User: What chemical problem does this site on the stonustoxin subunit alpha-like protein from Clupeocephala pose for a nanobody?

The target, possibly a single domain of the protein: SHQFTFDPNTVNKHIHLSERNRLATYTDTVQRYPDHPDRFDVYYQVLCGESVHGCCYWEVECNGDVGISVSYKHISRKGTDTKCLFGYNDQSWSLFCSSSRYSFRNNDMETDLPVFSRYSRIGVYVDHKAGTLSFYGVSDTMTLIQRVQTTFTQPLYPGFRLYSGSTVKLCDLTI

The starting nanobody: EVQLVESGGGLVQAGGSLRLSCVASGIDIDDHMMAWYRQPPGNERDWVATIVFERIWYADSVKGRFTVSRDNAKNTLYLQMNSLEPEDTATYYCWDQNTQIWGQGTLVTVSS

Advisor: The site is mostly strand surface that mixes greasy and charged groups. The target's Tyr57, Tyr125, Tyr136 and Met142 offer nonpolar area, while its Glu59, Asp127, Arg121 and Arg147 carry charge. A binder has to cover the former without stranding the latter away from water or a partner. All structures and outcomes here are computed, from an assessment of the modelled interface, and none is measured. Numbering runs sequentially along each chain, with no antibody scheme.

User: What does R55W+W57N do? In CDR2, binder Arg55 lies against target Tyr57 and forms a salt bridge with Glu59, close to the like-charged Arg121. Binder Trp57 touches target Tyr57, Thr141 and Met142.

Advisor: The predicted effect is strongly negative, and no reliable binding pose emerges. Removing a salt bridge and an aromatic cover together may be too much, but the blame cannot be divided.

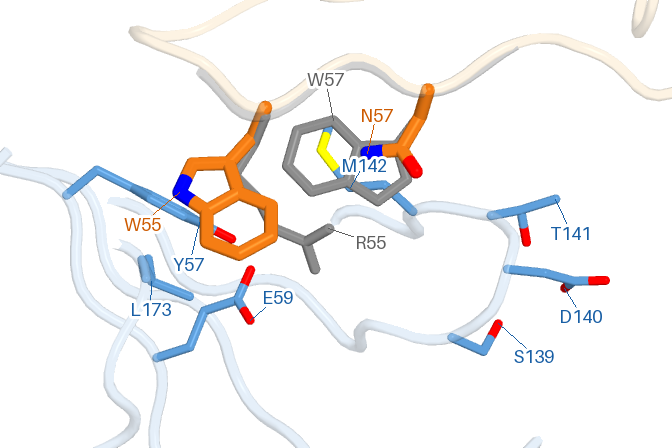
R55W+W57N overlaid on the earlier pose near target Tyr57, Glu59 and Met142, with old side chains gray, new ones orange and target residues blue. Dashes in these pictures mark polar contacts in a single prediction; the text follows the consensus of the predictions, so the two can differ.

User: And Y58K? Binder Tyr58, in CDR2, only grazes target Thr141.

Advisor: This variant has a negative predicted effect. Lysine merely brushes target Asp140 and Thr141, with no salt bridge, and such faint contacts don't explain the loss.

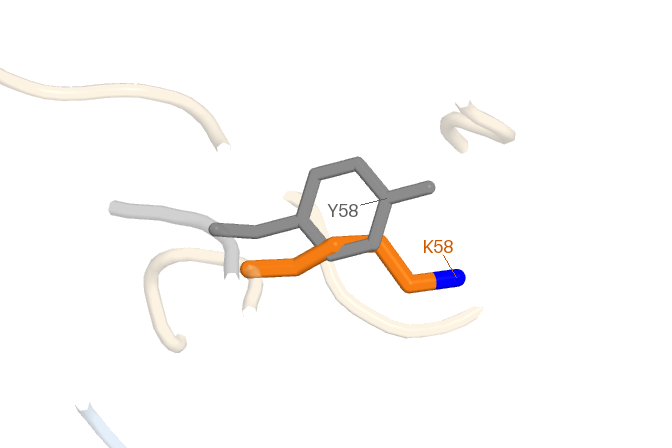
Y58K, with no target residue near enough to draw.

User: What about Q97E in CDR3, where the glutamine hydrogen-bonds to target Tyr136?

Advisor: The predicted effect is positive, making this the current lead. Glu97 forms a salt bridge with target Arg147 and a hydrogen bond involving backbone. Glutamate keeps glutamine's reach while adding a charge opposite to the arginine's, which probably accounts for the gain.

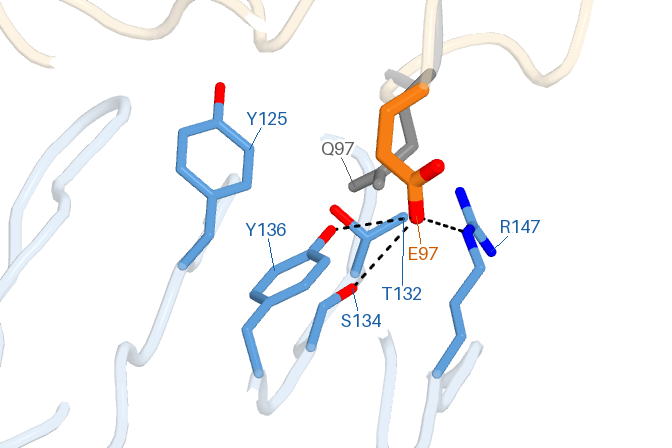
Q97E among target Ser134, Tyr136 and Arg147.

User: How does W57F fare? In the current lead, the tryptophan rests on target Tyr57, Val138, Thr141 and Met142.

Advisor: It has a positive predicted effect and is carried forward. Phenylalanine gives up target Tyr57 but keeps the others. Elsewhere, binder Met33 gains a backbone hydrogen bond to target Tyr125, and Glu97 trades its backbone bond to target Arg147 for packing. The smaller ring may cover this patch while letting its neighbors settle.

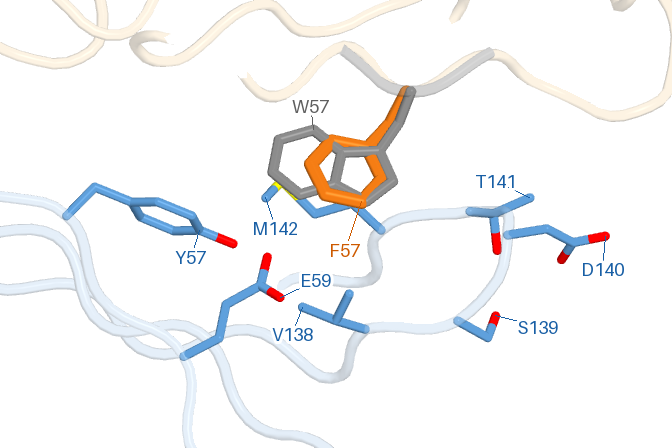
W57F beside target Val138, Thr141 and Met142.

User: What happens with R55S? Binder Arg55 now touches target Tyr57 and Leu173, still paired with Glu59 and near Arg121.

Advisor: Here the prediction is negative. Serine hardly reaches target Tyr57 or Leu173, and the salt bridge is gone. Arginine's length and charge seem to be worth more than any repulsion from target Arg121.

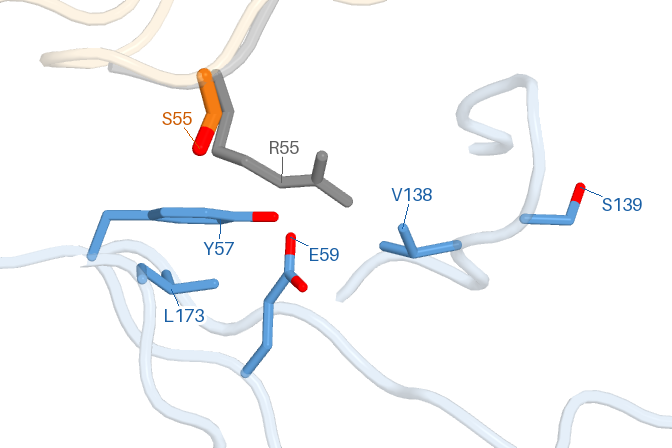
R55S near target Tyr57, Glu59 and Leu173.

User: And N98H in CDR3? The asparagine nestles against target Tyr125 and Asp127, hydrogen-bonds to both, and has a backbone hydrogen bond with Thr132.

Advisor: A large negative effect is predicted. Histidine holds on to target Asp127 but loses Tyr125 and Thr132. The hydrogen bonds from binder Asp31 to target Tyr125 and from Glu97 to target Tyr136 also disappear. The ring is probably too bulky for this polar network.

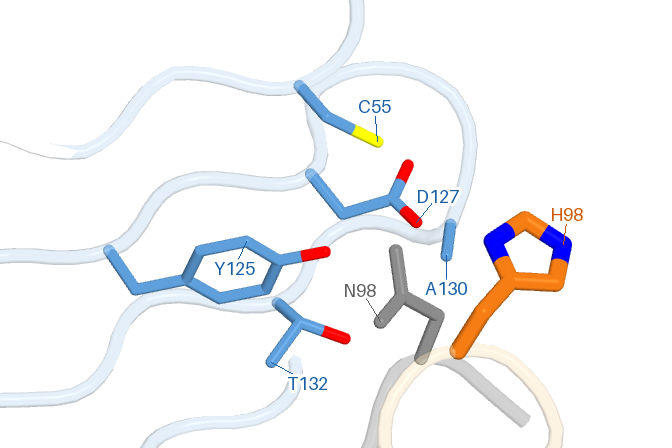
N98H near target Tyr125, Asp127 and Thr132.

User: What does Y58W do, given that Tyr58 only skims target Asp140 and Thr141?

Advisor: The predicted effect is about neutral, so Tyr58 stays. Trp58 makes a backbone-to-backbone hydrogen bond with target Asp140, but binder Lys63 loses its bond to that residue's backbone, and other contacts shuffle. Gains and losses appear to cancel.

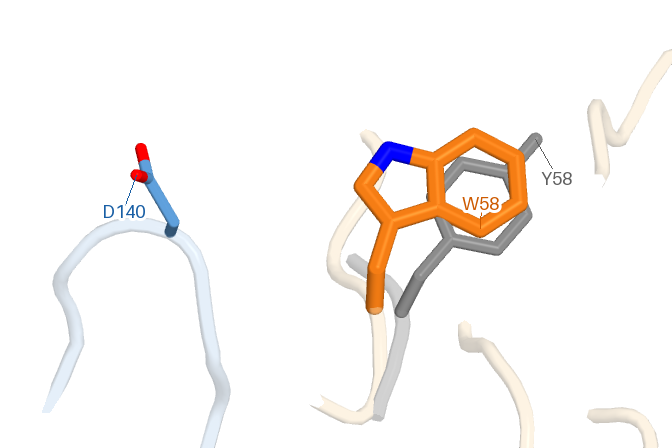
Y58W next to target Asp140.

User: What about D30E+M33L in CDR1? Asp30 has no consistent target contact. Met33 sits against target Tyr125, Tyr136 and Met142, with a backbone hydrogen bond to Tyr125.

Advisor: The pair comes out positive in the prediction and joins the current lead. Glu30 likewise finds no steady partner, while Leu33 keeps the tyrosines and the backbone bond but leaves target Met142. The less flexible leucine might suit the aromatic surface, though neither edit can be credited alone.

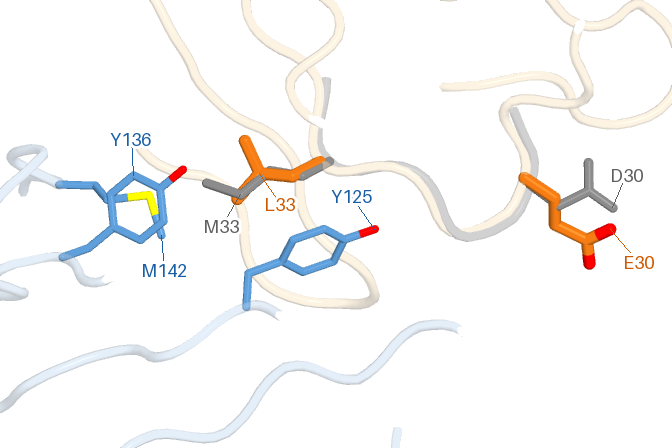
D30E+M33L with target Tyr125, Tyr136 and Met142.

User: How does N98R fare? Asn98 still links target Tyr125, Asp127 and Thr132.

Advisor: Its predicted effect is sharply negative, with no dependable pose. Arginine could in principle pair with target Asp127, but it is probably too long for the space asparagine fills.

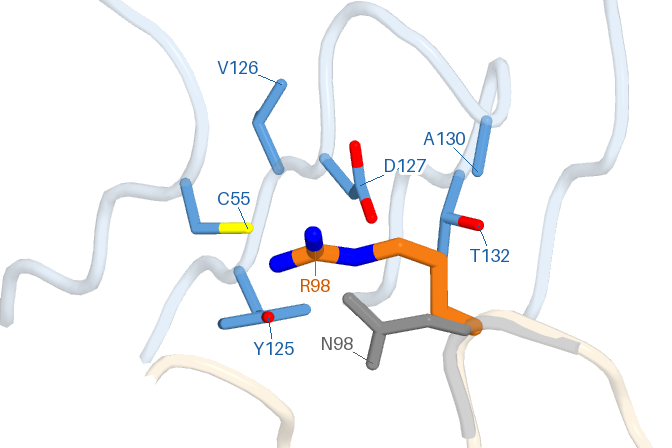
N98R superimposed on the earlier pose near target Tyr125, Asp127 and Thr132.

User: And N98S, starting from those same asparagine contacts?

Advisor: The prediction is essentially unchanged, and the current lead keeps Asn98. Serine preserves the hydrogen bonds to target Tyr125, Asp127 and Thr132. It no longer packs against Tyr125, though binder Glu97 now does, and Asp31 loses its backbone bond there. A small polar side chain seems sufficient.

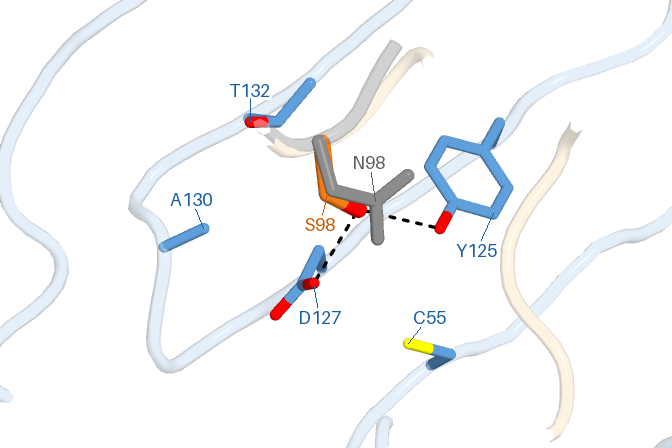
N98S beside target Tyr125, Asp127 and Thr132.

User: What about F57K+N98W? Binder Phe57 covers target Val138, Thr141 and Met142, and Asn98 has its usual partners, target Tyr125, Asp127 and Thr132.

Advisor: Together they have a strongly negative predicted effect, and the complex cannot be modelled with confidence. Lysine would put charge on a largely nonpolar patch, and tryptophan would crowd a polar site. Either could be responsible.

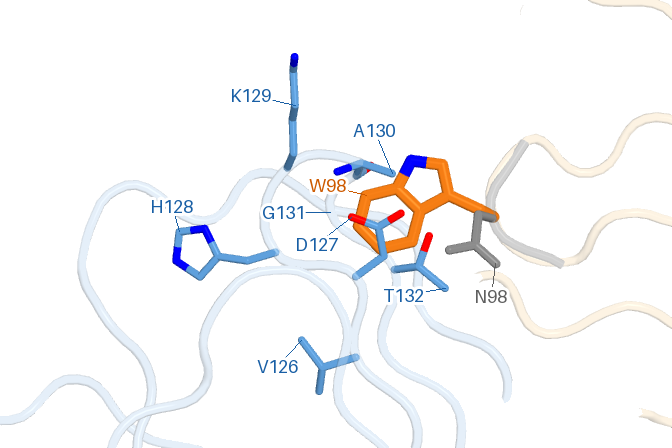
N98W placed on the earlier pose near target Asp127, Ala130 and Thr132.

User: What does Q100T do? Gln100, in CDR3, leans on target Arg147 and hydrogen-bonds to Gln149.

Advisor: The predicted effect is negative. Threonine still touches target Arg147, and Glu97 gains a backbone bond there, but the bond to target Gln149 is lost. The shorter side chain likely cannot reach it.

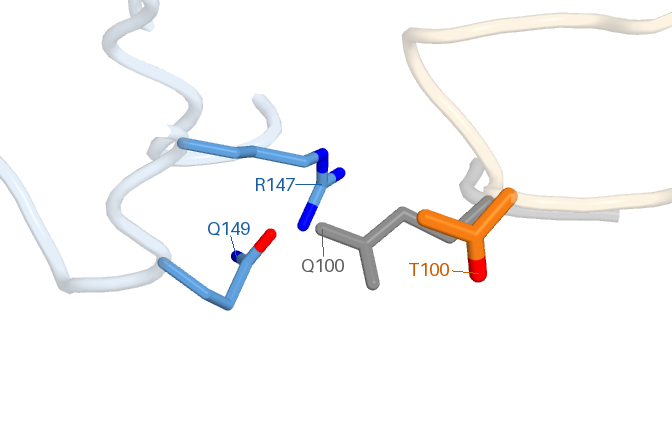
Q100T with target Arg147 and Gln149.

User: And N98I, replacing the asparagine that bonds to target Tyr125, Asp127 and Thr132?

Advisor: That edit is predicted to have a large negative effect. Isoleucine contacts only target Tyr125, and the pose shifts, with binder Leu33 and Val52 leaving that tyrosine. Isoleucine is close to asparagine in size but has no side-chain hydrogen-bonding group, so polarity appears to matter too.

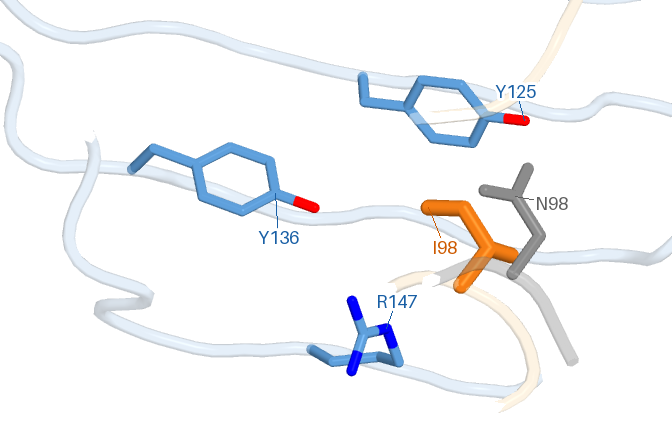
N98I near target Tyr125, Tyr136 and Arg147, with the earlier binder laid onto the variant's pose.

User: What happens with F57R+E97D? Phe57 sits on target Val138, Thr141 and Met142. Glu97 now hydrogen-bonds to target Ser134 and Tyr136, besides packing and pairing with Arg147.

Advisor: The prediction is heavily negative and yields no trustworthy pose. Arginine may suit the nonpolar patch poorly, and aspartate may fall short of glutamate's partners, but this variant cannot separate the two.

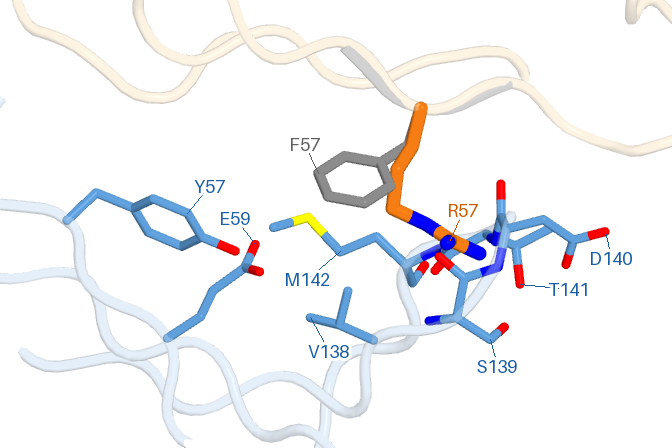
F57R overlaid on the earlier pose near target Val138, Thr141 and Met142.

User: How about D31E+Q100F? Asp31, in CDR1, touches target Cys55 and has a backbone hydrogen bond to Tyr125. Gln100 meets target Arg147 and Gln149.

Advisor: The combined predicted effect is negative. Glu31 retains the aspartate's contacts, while Phe100 rests on target Arg147 but cannot bond to Gln149. That loss echoes Q100T and is a plausible cause, although D31E may contribute.

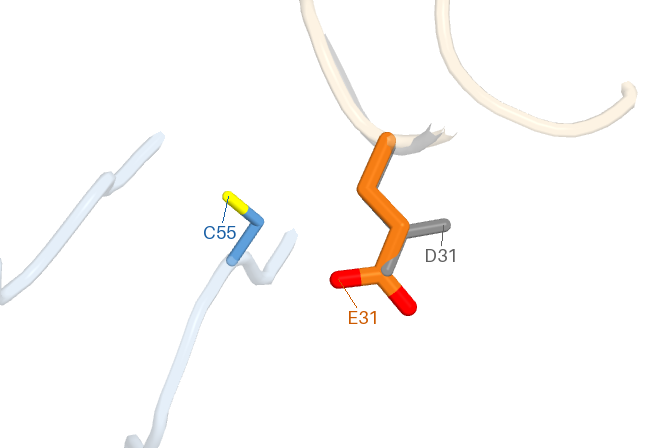
D31E next to target Cys55.

User: And D31Y, where the aspartate meets target Cys55 and Tyr125?

Advisor: This is predicted to be a negative change. Tyrosine keeps both contacts, but binder Glu97 loses its bond to target Tyr136, and Asn98 loses its packing on target Asp127 and its bond with Thr132. The larger ring may disturb how CDR3 sits.

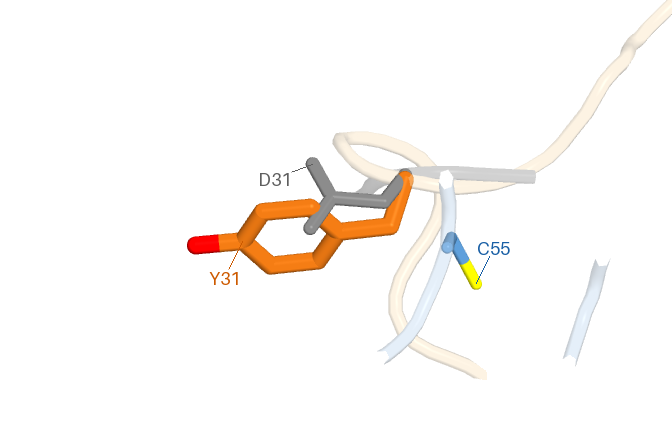
D31Y beside target Cys55.

User: What does F53G do? Phe53, in CDR2, lies across target Cys55, Cys56 and Tyr57.

Advisor: It carries a strongly negative predicted effect. Glycine makes no lasting contact, and binder Asp31 loses its backbone bond to target Tyr125. The ring likely anchors this side of the interface, and glycine may also loosen the loop.

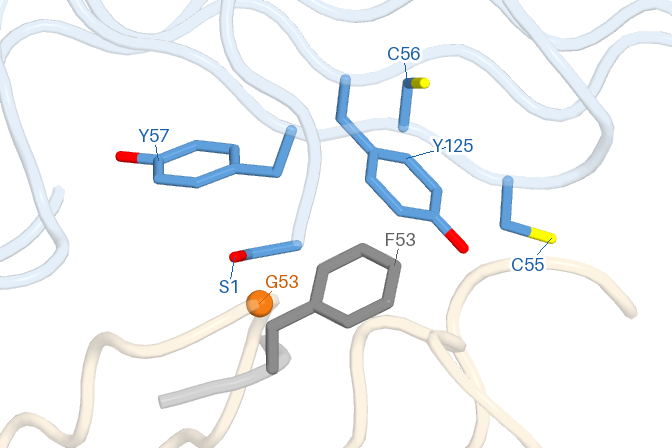
F53G near target Cys55, Cys56 and Tyr57.

User: What about D31Y+W95M? Asp31 contacts target Cys55 and Tyr125, and Trp95, in CDR3, lies against target Arg147.

Advisor: The predicted effect is strongly negative, more so than for D31Y alone, which points to an added cost from W95M. Tyr31 keeps the aspartate's contacts, but Met95 has no stable hold on the target. Binder Glu97 loses its bonds to target Ser134 and Tyr136 and its packing on Arg147. Tryptophan's broad ring probably helps position the arginine and glutamate.

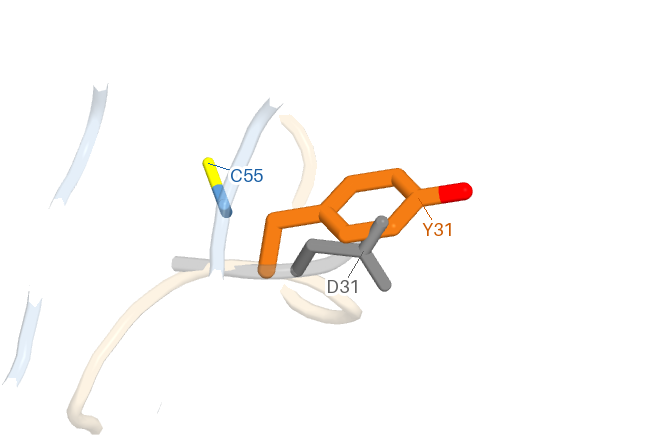
D31Y near target Cys55, in the variant that also carries W95M.

User: Which design is best overall?

Advisor: The one carrying D30E+M33L+W57F+Q97E. Its predicted effect relative to the start is strongly positive, and its interface is modelled with confidence, although real binding remains unknown.

Its sequence is: EVQLVESGGGLVQAGGSLRLSCVASGIDIEDHLMAWYRQPPGNERDWVATIVFERIFYADSVKGRFTVSRDNAKNTLYLQMNSLEPEDTATYYCWDENTQIWGQGTLVTVSS

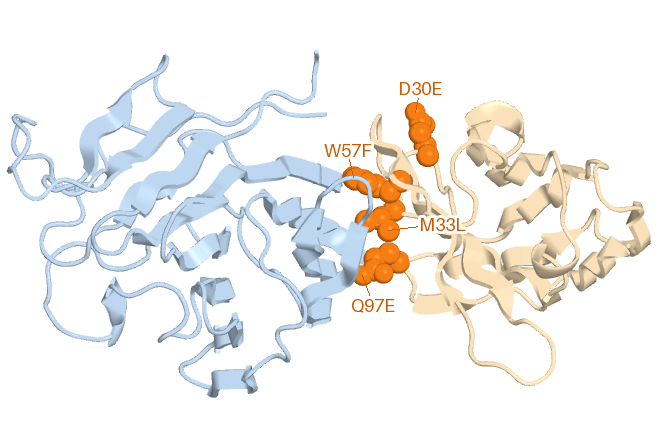
The whole final complex, with the target pale blue, the binder pale orange and side chains that differ from the start as orange spheres.

User: What does this target want from a binder?

Advisor: The predictions favor nonpolar cover across CDR1 and CDR2. Binder Phe53 lies over target Cys55, Cys56 and Tyr57, and Phe57, preferred to tryptophan, covers target Val138, Thr141 and Met142. Leu33 sits on target Tyr125 and Tyr136, though its benefit is seen only together with Glu30. Alongside these, a long, positive Arg55 reaches target Glu59.

In CDR3, they favor well-matched polar groups. Binder Glu97 pairs with target Arg147 and bonds to Ser134 and Tyr136, supported by the aromatic Trp95. Position 98 needs a small hydrogen-bonding side chain, asparagine or serine, for target Tyr125 and Asp127. Gln100 has the length and polarity to meet target Gln149.

They disfavor bulky or nonpolar residues at binder position 98, stripping the ring from 53 or 95, shortening 55 or 100, tyrosine at 31 and lysine at 58. Positive charge at binder position 57 also looks risky, but that evidence comes only from paired edits.